The target is the BolA-like protein from Mesangiospermae.

Target sequence: MGVTKEQVKSSLTSKLNPAHLEVIDTSGGCGASFAIEIVSEQFEGKRLLERHRLVNSSLEEEMKEIHALSIKKALTPEQWKQQQESQVSKPAA

Starting minibinder: SALLRRIVKEVVDNMTDQDVEDYYDYWTRMFAAGIGYEMESNRLMYGFLREKYPRVLARRALQ

This is the structural model for those sequences.
């Protein structure tokens, strides 16, 4: 039995207090592989590698049992707001 | 998995030049010290970086 999505969410929530968190099981529900979208103020001032390392360290125990973890997004709340604004659909012509 | 591979490729495709330098520097130090990062996602990331940014890796290998 693999790591559950709920375990991953719980660890990330407790360690990084995210404003937004989405956890995707990329192994078809087997708990062997996950992708993460996470928004946290704790990413402020950090480059992508350091943000990924924070996520990895928050999941240190889960990492022992999973085969893959991909951080799809690791953004500050400001970066997430800017990203959503730039993705607004164009008005109908 | 195919989904994992696609997600990792998208992450690499959206990296800035500085992100690539940071990851290349990190990964080569880990590998050179014999501390392999065994997760499939990290192997996929390094593979994509080698393929997409070969000049960065070649420059670093000369150091």
């Amino acid at each position: 039995m693999g790591v559950t999505k709920e375990q991953v969410k719980s660890s990330l929530t407790s360690k990084l207090n995210p404003a937004h968190l989405e956890v995707i099981d990329t192994s078809g529900g087997c708990g062997a592989s996950f992708a993460i979208e996470i928004v946290s103020e704790q990413f402020e001032g950090k480059r992508l590698l350091e943000r990924h390392r924070l996520v990895n360290s928050s999941l240190e125990e889960e990492m022992k049992e999973i085969h893959a973890l991909s951080i799809k997004k690791a953004l500050t709340p400001e970066q997430w707001k800017q990203q959503q604004e730039s993705q607004v659909s164009k008005p109908a012509a | 998995s195919a989904l994992l591979r696609r997600i990792v490729k998208e992450v690499v495709d959206n990296m800035t030049d500085q992100d690539v330098e940071d990851y290349y520097d990190y990964w080569t130090r880990m590998f050179a010290a014999g501390i392999g990062y065994e997760m499939e996602s990290n192997r996929l990331m390094y593979g994509f970086l080698r393929e997409k940014y070969p000049r960065v890796l070649a420059r670093r290998a000369l150091q």

Every structure and binding outcome here is a computed prediction, and none is measured in an experiment.

## Leucine at position 26

What does p.Tyr26Leu do in the binder's second helix? It is predicted to be strongly deleterious. Tyr26 rests against target Leu49 and Arg53, whereas the mutant cannot be placed reliably on the target. Leucine probably lacks the reach and flat surface of the ring.

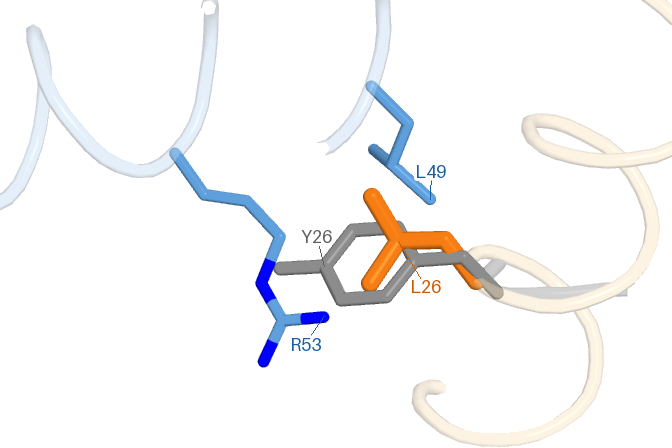
The p.Tyr26Leu mutant is overlaid on the earlier pose, with the old side chain gray, the new one orange, and target Leu49 and Arg53 blue. Only one of the repeated predictions is pictured each time, with dashes for its possible hydrogen bonds; the text counts only contacts that most of the models share.

## Tyrosine at position 8

How does p.Val8Tyr fare in the first helix? It is computed to be unfavorable. Val8 only grazes target Ser70, and with tyrosine the binding arrangement becomes uncertain. There may be little room for a longer side chain.

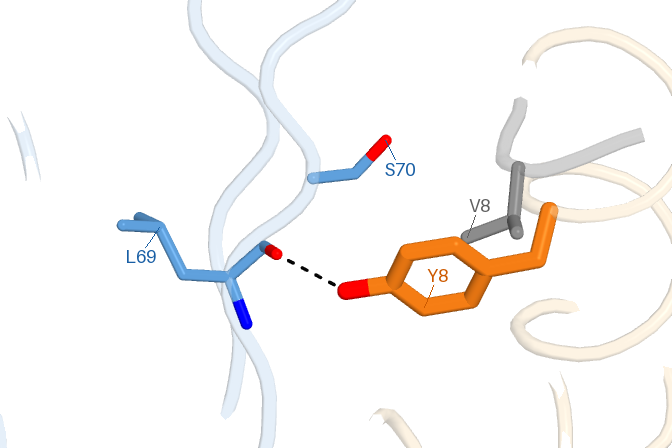
The p.Val8Tyr mutation is shown beside target Leu69 and Ser70.

## Serine at position 19

What follows from p.Asp19Ser in the second helix? The mutation is predicted to be highly damaging. Asp19 lies against target Leu48, and the mutant has no dependable placement. Aspartate's shape or charge may matter, though this contact cannot tell us which.

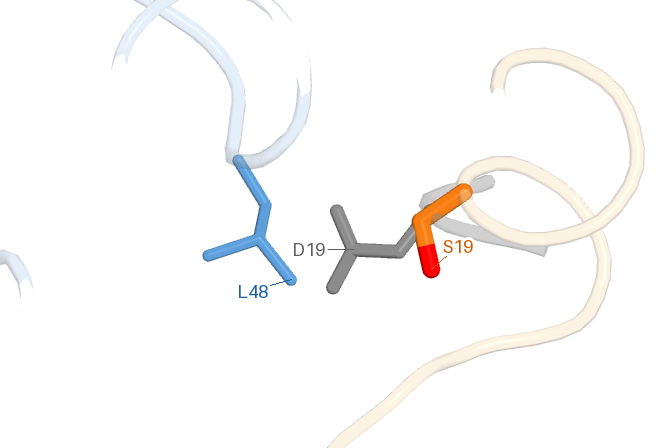
The p.Asp19Ser mutant is overlaid on the earlier pose near target Leu48.

## Positions 2, 41 and 58

What happens with p.Ala2Lys + p.Ser41Asn + p.Ala58Lys? Together they are predicted to be strongly deleterious. Ser41, in the third helix, touches target Ala68 and hydrogen bonds to the backbone of Leu69, while neither replaced alanine makes a lasting contact. The mutant yields no convincing complex, and the blame cannot be pinned on one mutation.

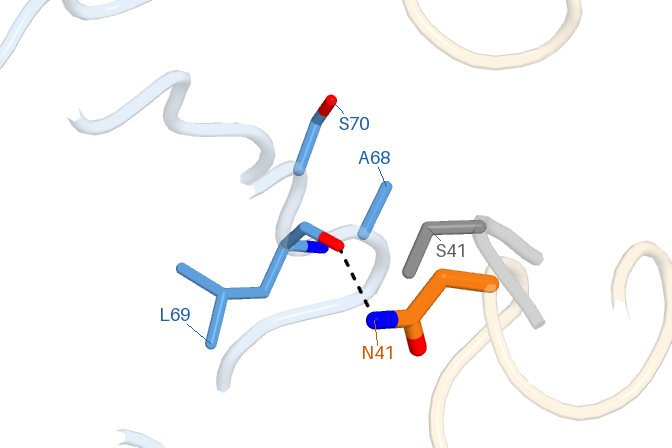
The p.Ser41Asn mutation appears with target Ala68, Leu69 and Ser70.

## Positions 8, 11 and 26

How does the binder respond to p.Val8Lys + p.Val11Trp + p.Tyr26Val? The set is computed to be very unfavorable. It enlarges first-helix side chains beside target Ser70 and Lys72 and removes the ring covering Leu49 and Arg53, leaving no reliable arrangement. Losing Tyr26 is a plausible cause, given the leucine mutant, but any of these mutations could contribute.

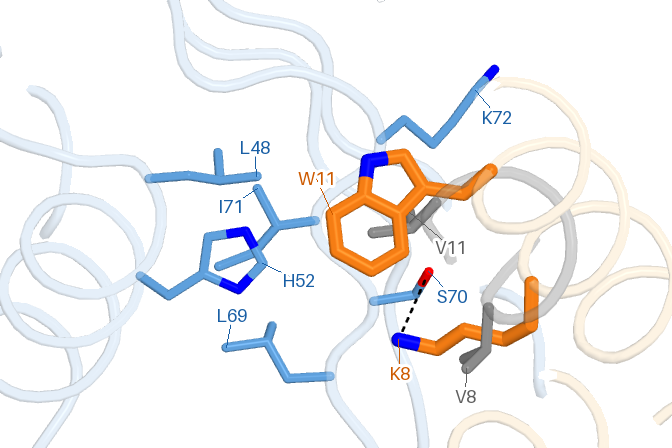
The p.Val11Trp + p.Val8Lys mutations appear with target Leu48, His52 and Leu69 through Lys72.

## Positions 40, 41 and 44

What comes of p.Glu40Leu + p.Ser41Asn + p.Leu44Ile in the third helix? The combination is predicted to be beneficial and replaces the starting design as the running best. Leu40 keeps the backbone hydrogen bond to target His67. Asn41 retains serine's contacts and adds packing against target Leu69, perhaps through its longer reach. Position 44 stays unengaged, and binder Ile7 loses touch with target Ala35. No single mutation can claim the gain.

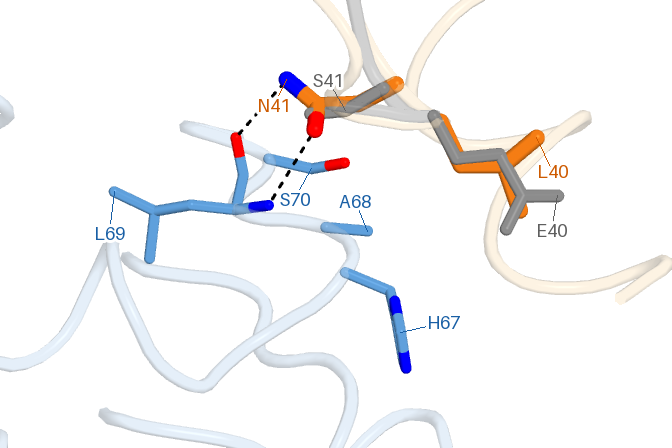
The p.Ser41Asn + p.Glu40Leu mutations are shown with target His67 through Ser70.

## Alanine at position 54

What about p.Pro54Ala, further along the third helix? It is predicted to be advantageous and is carried forward. Neither residue steadily touches the target. Binder Tyr23 picks up packing against target Leu48, also seen in the starting design, while binder Met39, Leu40 and Asn41 respectively lose the Ile66 contact, the His67 hydrogen bond and the Leu69 packing. These shifts do not explain the gain. Proline disrupts helices, so alanine may steady the fold.

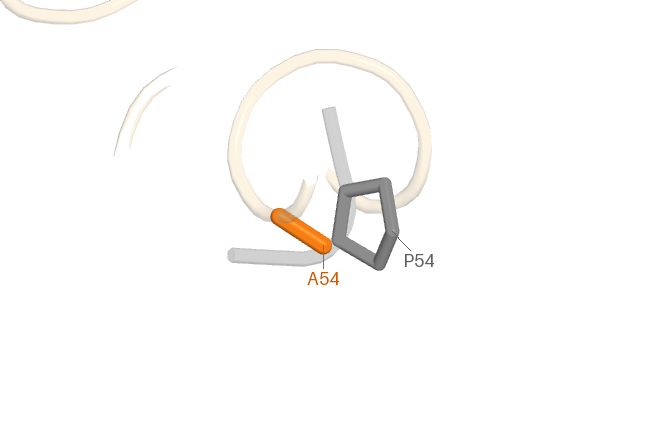
The p.Pro54Ala site is shown with the old binder overlaid on the new pose.

## Positions 24, 41 and 53

Where does p.Tyr24Phe + p.Asn41Ser + p.Tyr53Arg lead? It is computed to be unfavorable relative to the running best. Positions 24 and 53 have no consistent target contact before or after. Ser41 engages target Ala68 and Leu69 as asparagine does, and Leu40 recovers its bond to target His67, so the contacts leave the decline unexplained.

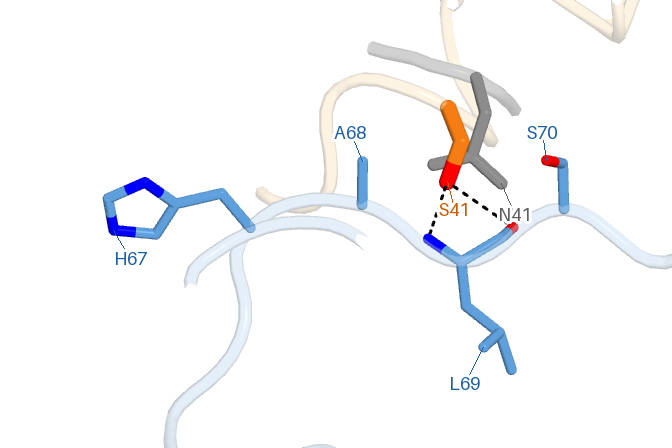
The p.Asn41Ser mutation appears beside target His67 through Ser70.

## Leucine at position 27

What is the effect of p.Trp27Leu in the second helix? It is predicted to be beneficial and joins the running best. Neither side chain holds a target contact, yet binder Met39 again meets target Ile66, Leu40 bonds to His67, and Asn41 packs against Leu69. The smaller residue may help indirectly by changing how the helices settle.

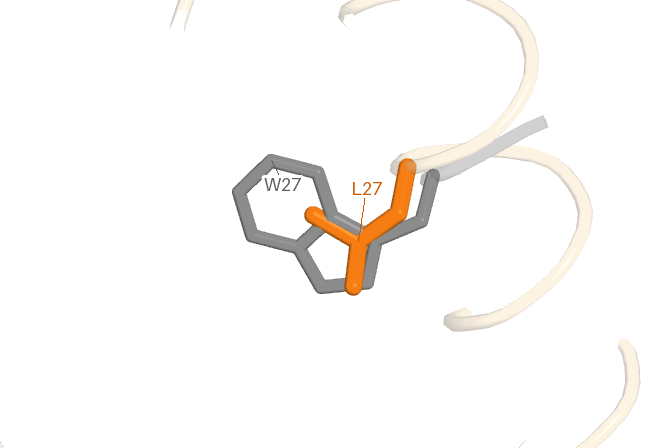
The p.Trp27Leu site is shown, with no target residue close enough to draw.

## Tyrosine at position 40

How does p.Leu40Tyr compare? It is predicted to be neutral, so Leu40 stays. Tyrosine preserves the backbone hydrogen bond to target His67 and also leans against that residue, to no evident advantage. A bond between backbones can plausibly accommodate quite different side chains.

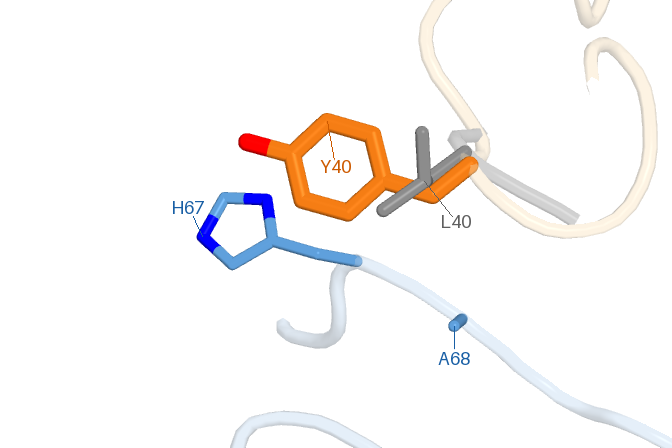
The p.Leu40Tyr mutation is shown with target His67 and Ala68.

## Positions 11, 15 and 23

What does p.Val11Ala + p.Met15Arg + p.Tyr23Phe bring? The set is predicted to be highly damaging. Phe23, in the second helix, still covers target Leu48, Leu49 and His52 but lacks the hydroxyl that hydrogen bonds to His52. Arg15 keeps the loop's contact with target Leu48, bringing charge beside a hydrophobic residue. Ala11 skims only target Ile71, where valine also brushes His52 and Lys72.

Elsewhere, binder Ser1 gains a hydrogen bond to the target's Thr26 backbone, Ile7 regains Ala35, and Met39 loses Ile66. The missing hydroxyl and added charge are reasonable suspects, but neither is tested alone.

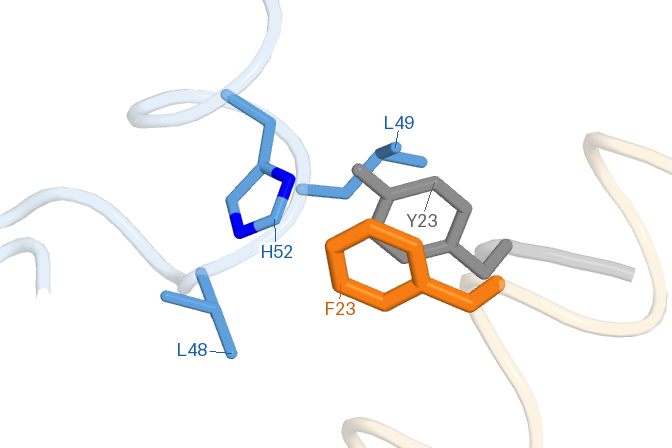
The p.Tyr23Phe mutation appears with target Leu48, Leu49 and His52.

## Threonine at position 11

And p.Val11Thr on its own? It is predicted to be tolerated, leaving the running best unchanged. Valine lightly touches target His52, Ile71 and Lys72, and threonine is just as loosely engaged with Leu48, His52 and Ile71. Their similar branched shapes probably make the exchange easy.

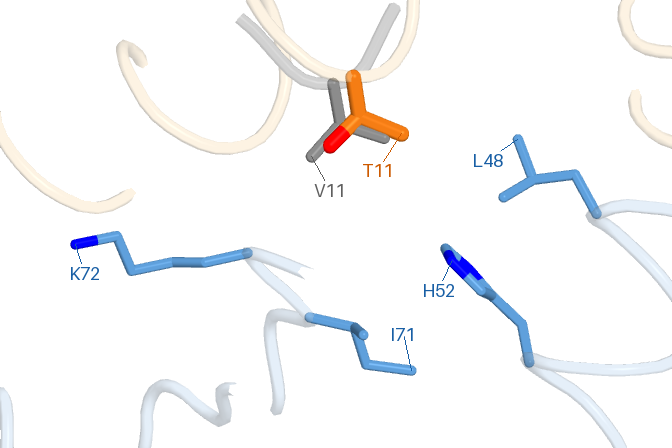
The p.Val11Thr mutation is shown among target Leu48, His52, Ile71 and Lys72.

## Threonine at position 3

What happens with p.Leu3Thr, early in the first helix? It is predicted to be neutral and is not kept. Leucine rests on target Thr26 while threonine has no lasting partner, suggesting that this contact contributes little.

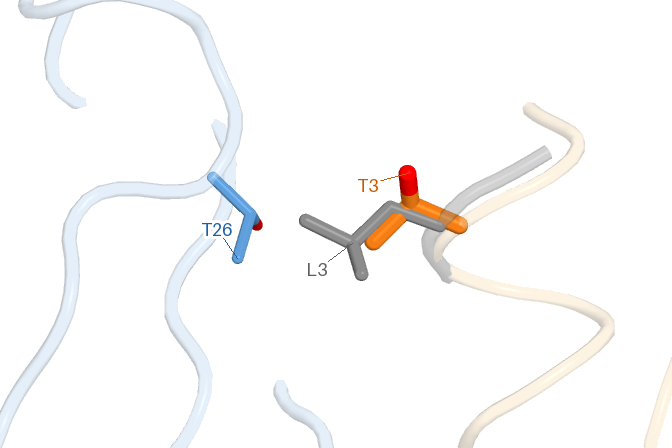
The p.Leu3Thr mutation appears near target Thr26.

## Tyrosine at position 19

How does p.Asp19Tyr fare? It is computed to be very unfavorable. Aspartate's contact with target Leu48 gives way to a complex too uncertain to interpret. Since both small serine and bulky tyrosine do poorly, the negative charge may matter, possibly because target Arg47 is nearby.

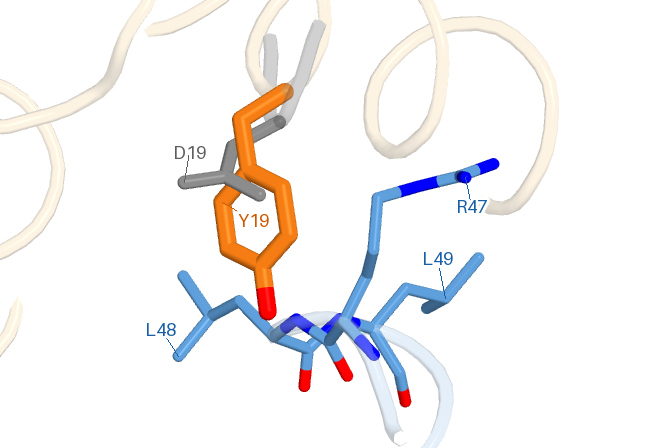
The p.Asp19Tyr mutant is overlaid on the earlier pose with target Arg47, Leu48 and Leu49.

## Tryptophan at position 4

What does p.Leu4Trp do in the first helix? It is predicted to be strongly deleterious. Tryptophan meets target Ala68 as leucine does, while binder Val11 gains packing against Lys72 and Met39 loses Ile66. These modest shifts hardly explain so large a drop, though the bulky ring may strain the fit.

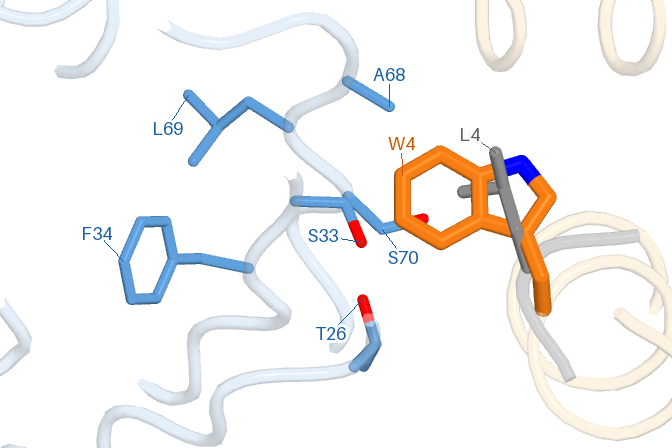
The p.Leu4Trp mutation is shown with target Thr26, Ser33, Phe34 and Ala68 through Ser70.

## Tyrosine at position 4

What about a different ring, with p.Leu4Tyr? This is also predicted to be highly damaging. Tyrosine keeps the contact with target Ala68 and adds Ser70, but binder Met39 loses Met63, Ile66 and His67. Both aromatic mutants thus disturb Met39, suggesting that a ring here unsettles the binder's loop.

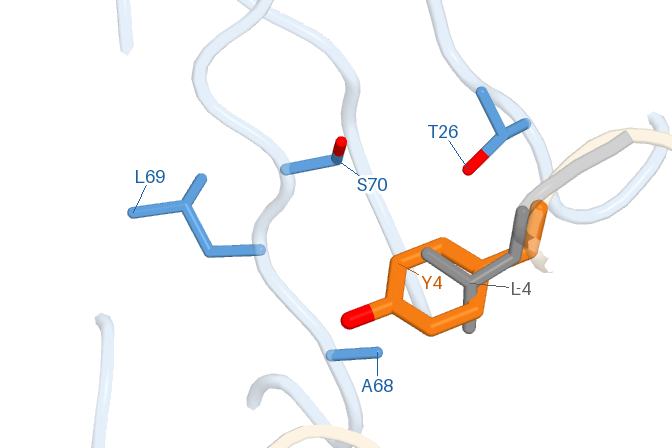
The p.Leu4Tyr mutation appears with target Thr26 and Ala68 through Ser70.

## Positions 18, 22 and 41

What results from p.Gln18Ile + p.Asp22Trp + p.Asn41Leu? The combination is computed to be very unfavorable. In the running best's second helix, Gln18 lies against target Arg47, and Asp22 forms a salt bridge with that arginine while touching Leu49. Asn41 hydrogen bonds to the target's Leu69 backbone. The mutant has no trustworthy placement, plausibly because hydrophobic side chains cannot replace this polar chemistry, although the individual effects are unresolved.

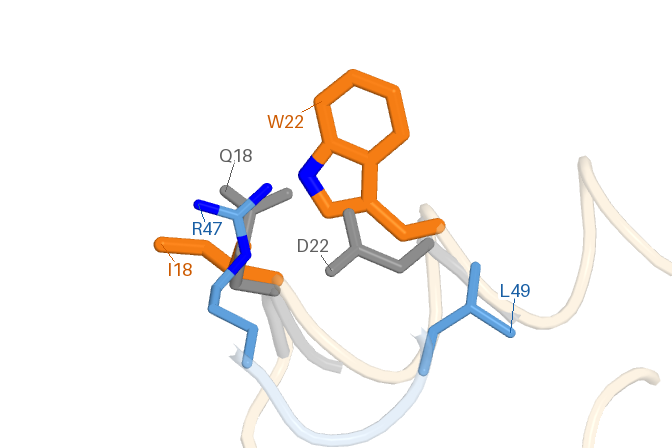
The p.Asp22Trp + p.Gln18Ile mutations are overlaid on the earlier pose beside target Arg47 and Leu49.

## What the predictions favor

The overall best design carries p.Trp27Leu + p.Glu40Leu + p.Ser41Asn + p.Leu44Ile + p.Pro54Ala. It is computed to be far more favorable than the start, with a confidently modelled interface.

Final minibinder: SALLRRIVKEVVDNMTDQDVEDYYDYLTRMFAAGIGYEMLNNRIMYGFLREKYARVLARRALQ

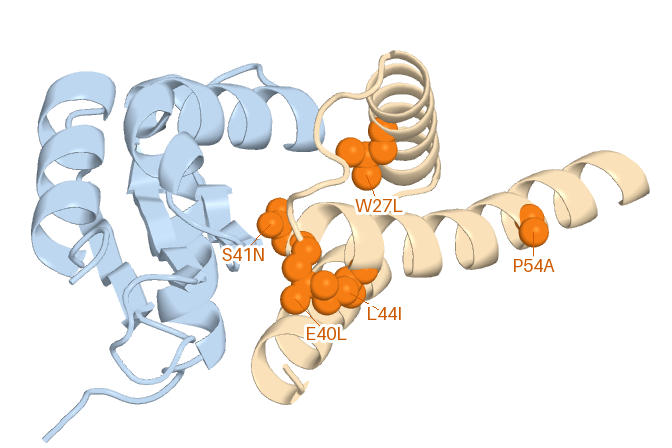
The final complex shows the target in pale blue and the binder in pale orange, with mutated side chains as orange spheres.

The predictions favor a second helix that meets target Arg47, Leu48, Leu49, His52 and Arg53 with acidic and aromatic side chains. Single mutations support keeping binder Asp19 and Tyr26. The hydrogen bond from Tyr23, the salt bridge from Asp22 and the packing of Met15 and Gln18 also look worth preserving, though that evidence comes from combined mutations.

Along target Met63 and Ile66 through Leu69, the favored arrangement uses the binder's aliphatic Leu4, flexible hydrophobic Met39, the backbone at position 40 and a small hydrogen-bonding residue at 41. Positions 3 and 11 accept threonine, and 40 accepts tyrosine. Away from the interface, the predictions prefer leucine to tryptophan at 27 and alanine to proline at 54. They argue against aromatic rings at 4, 8 and 19, shrinking Tyr26, and trading the polar contacts wholesale for hydrophobic ones.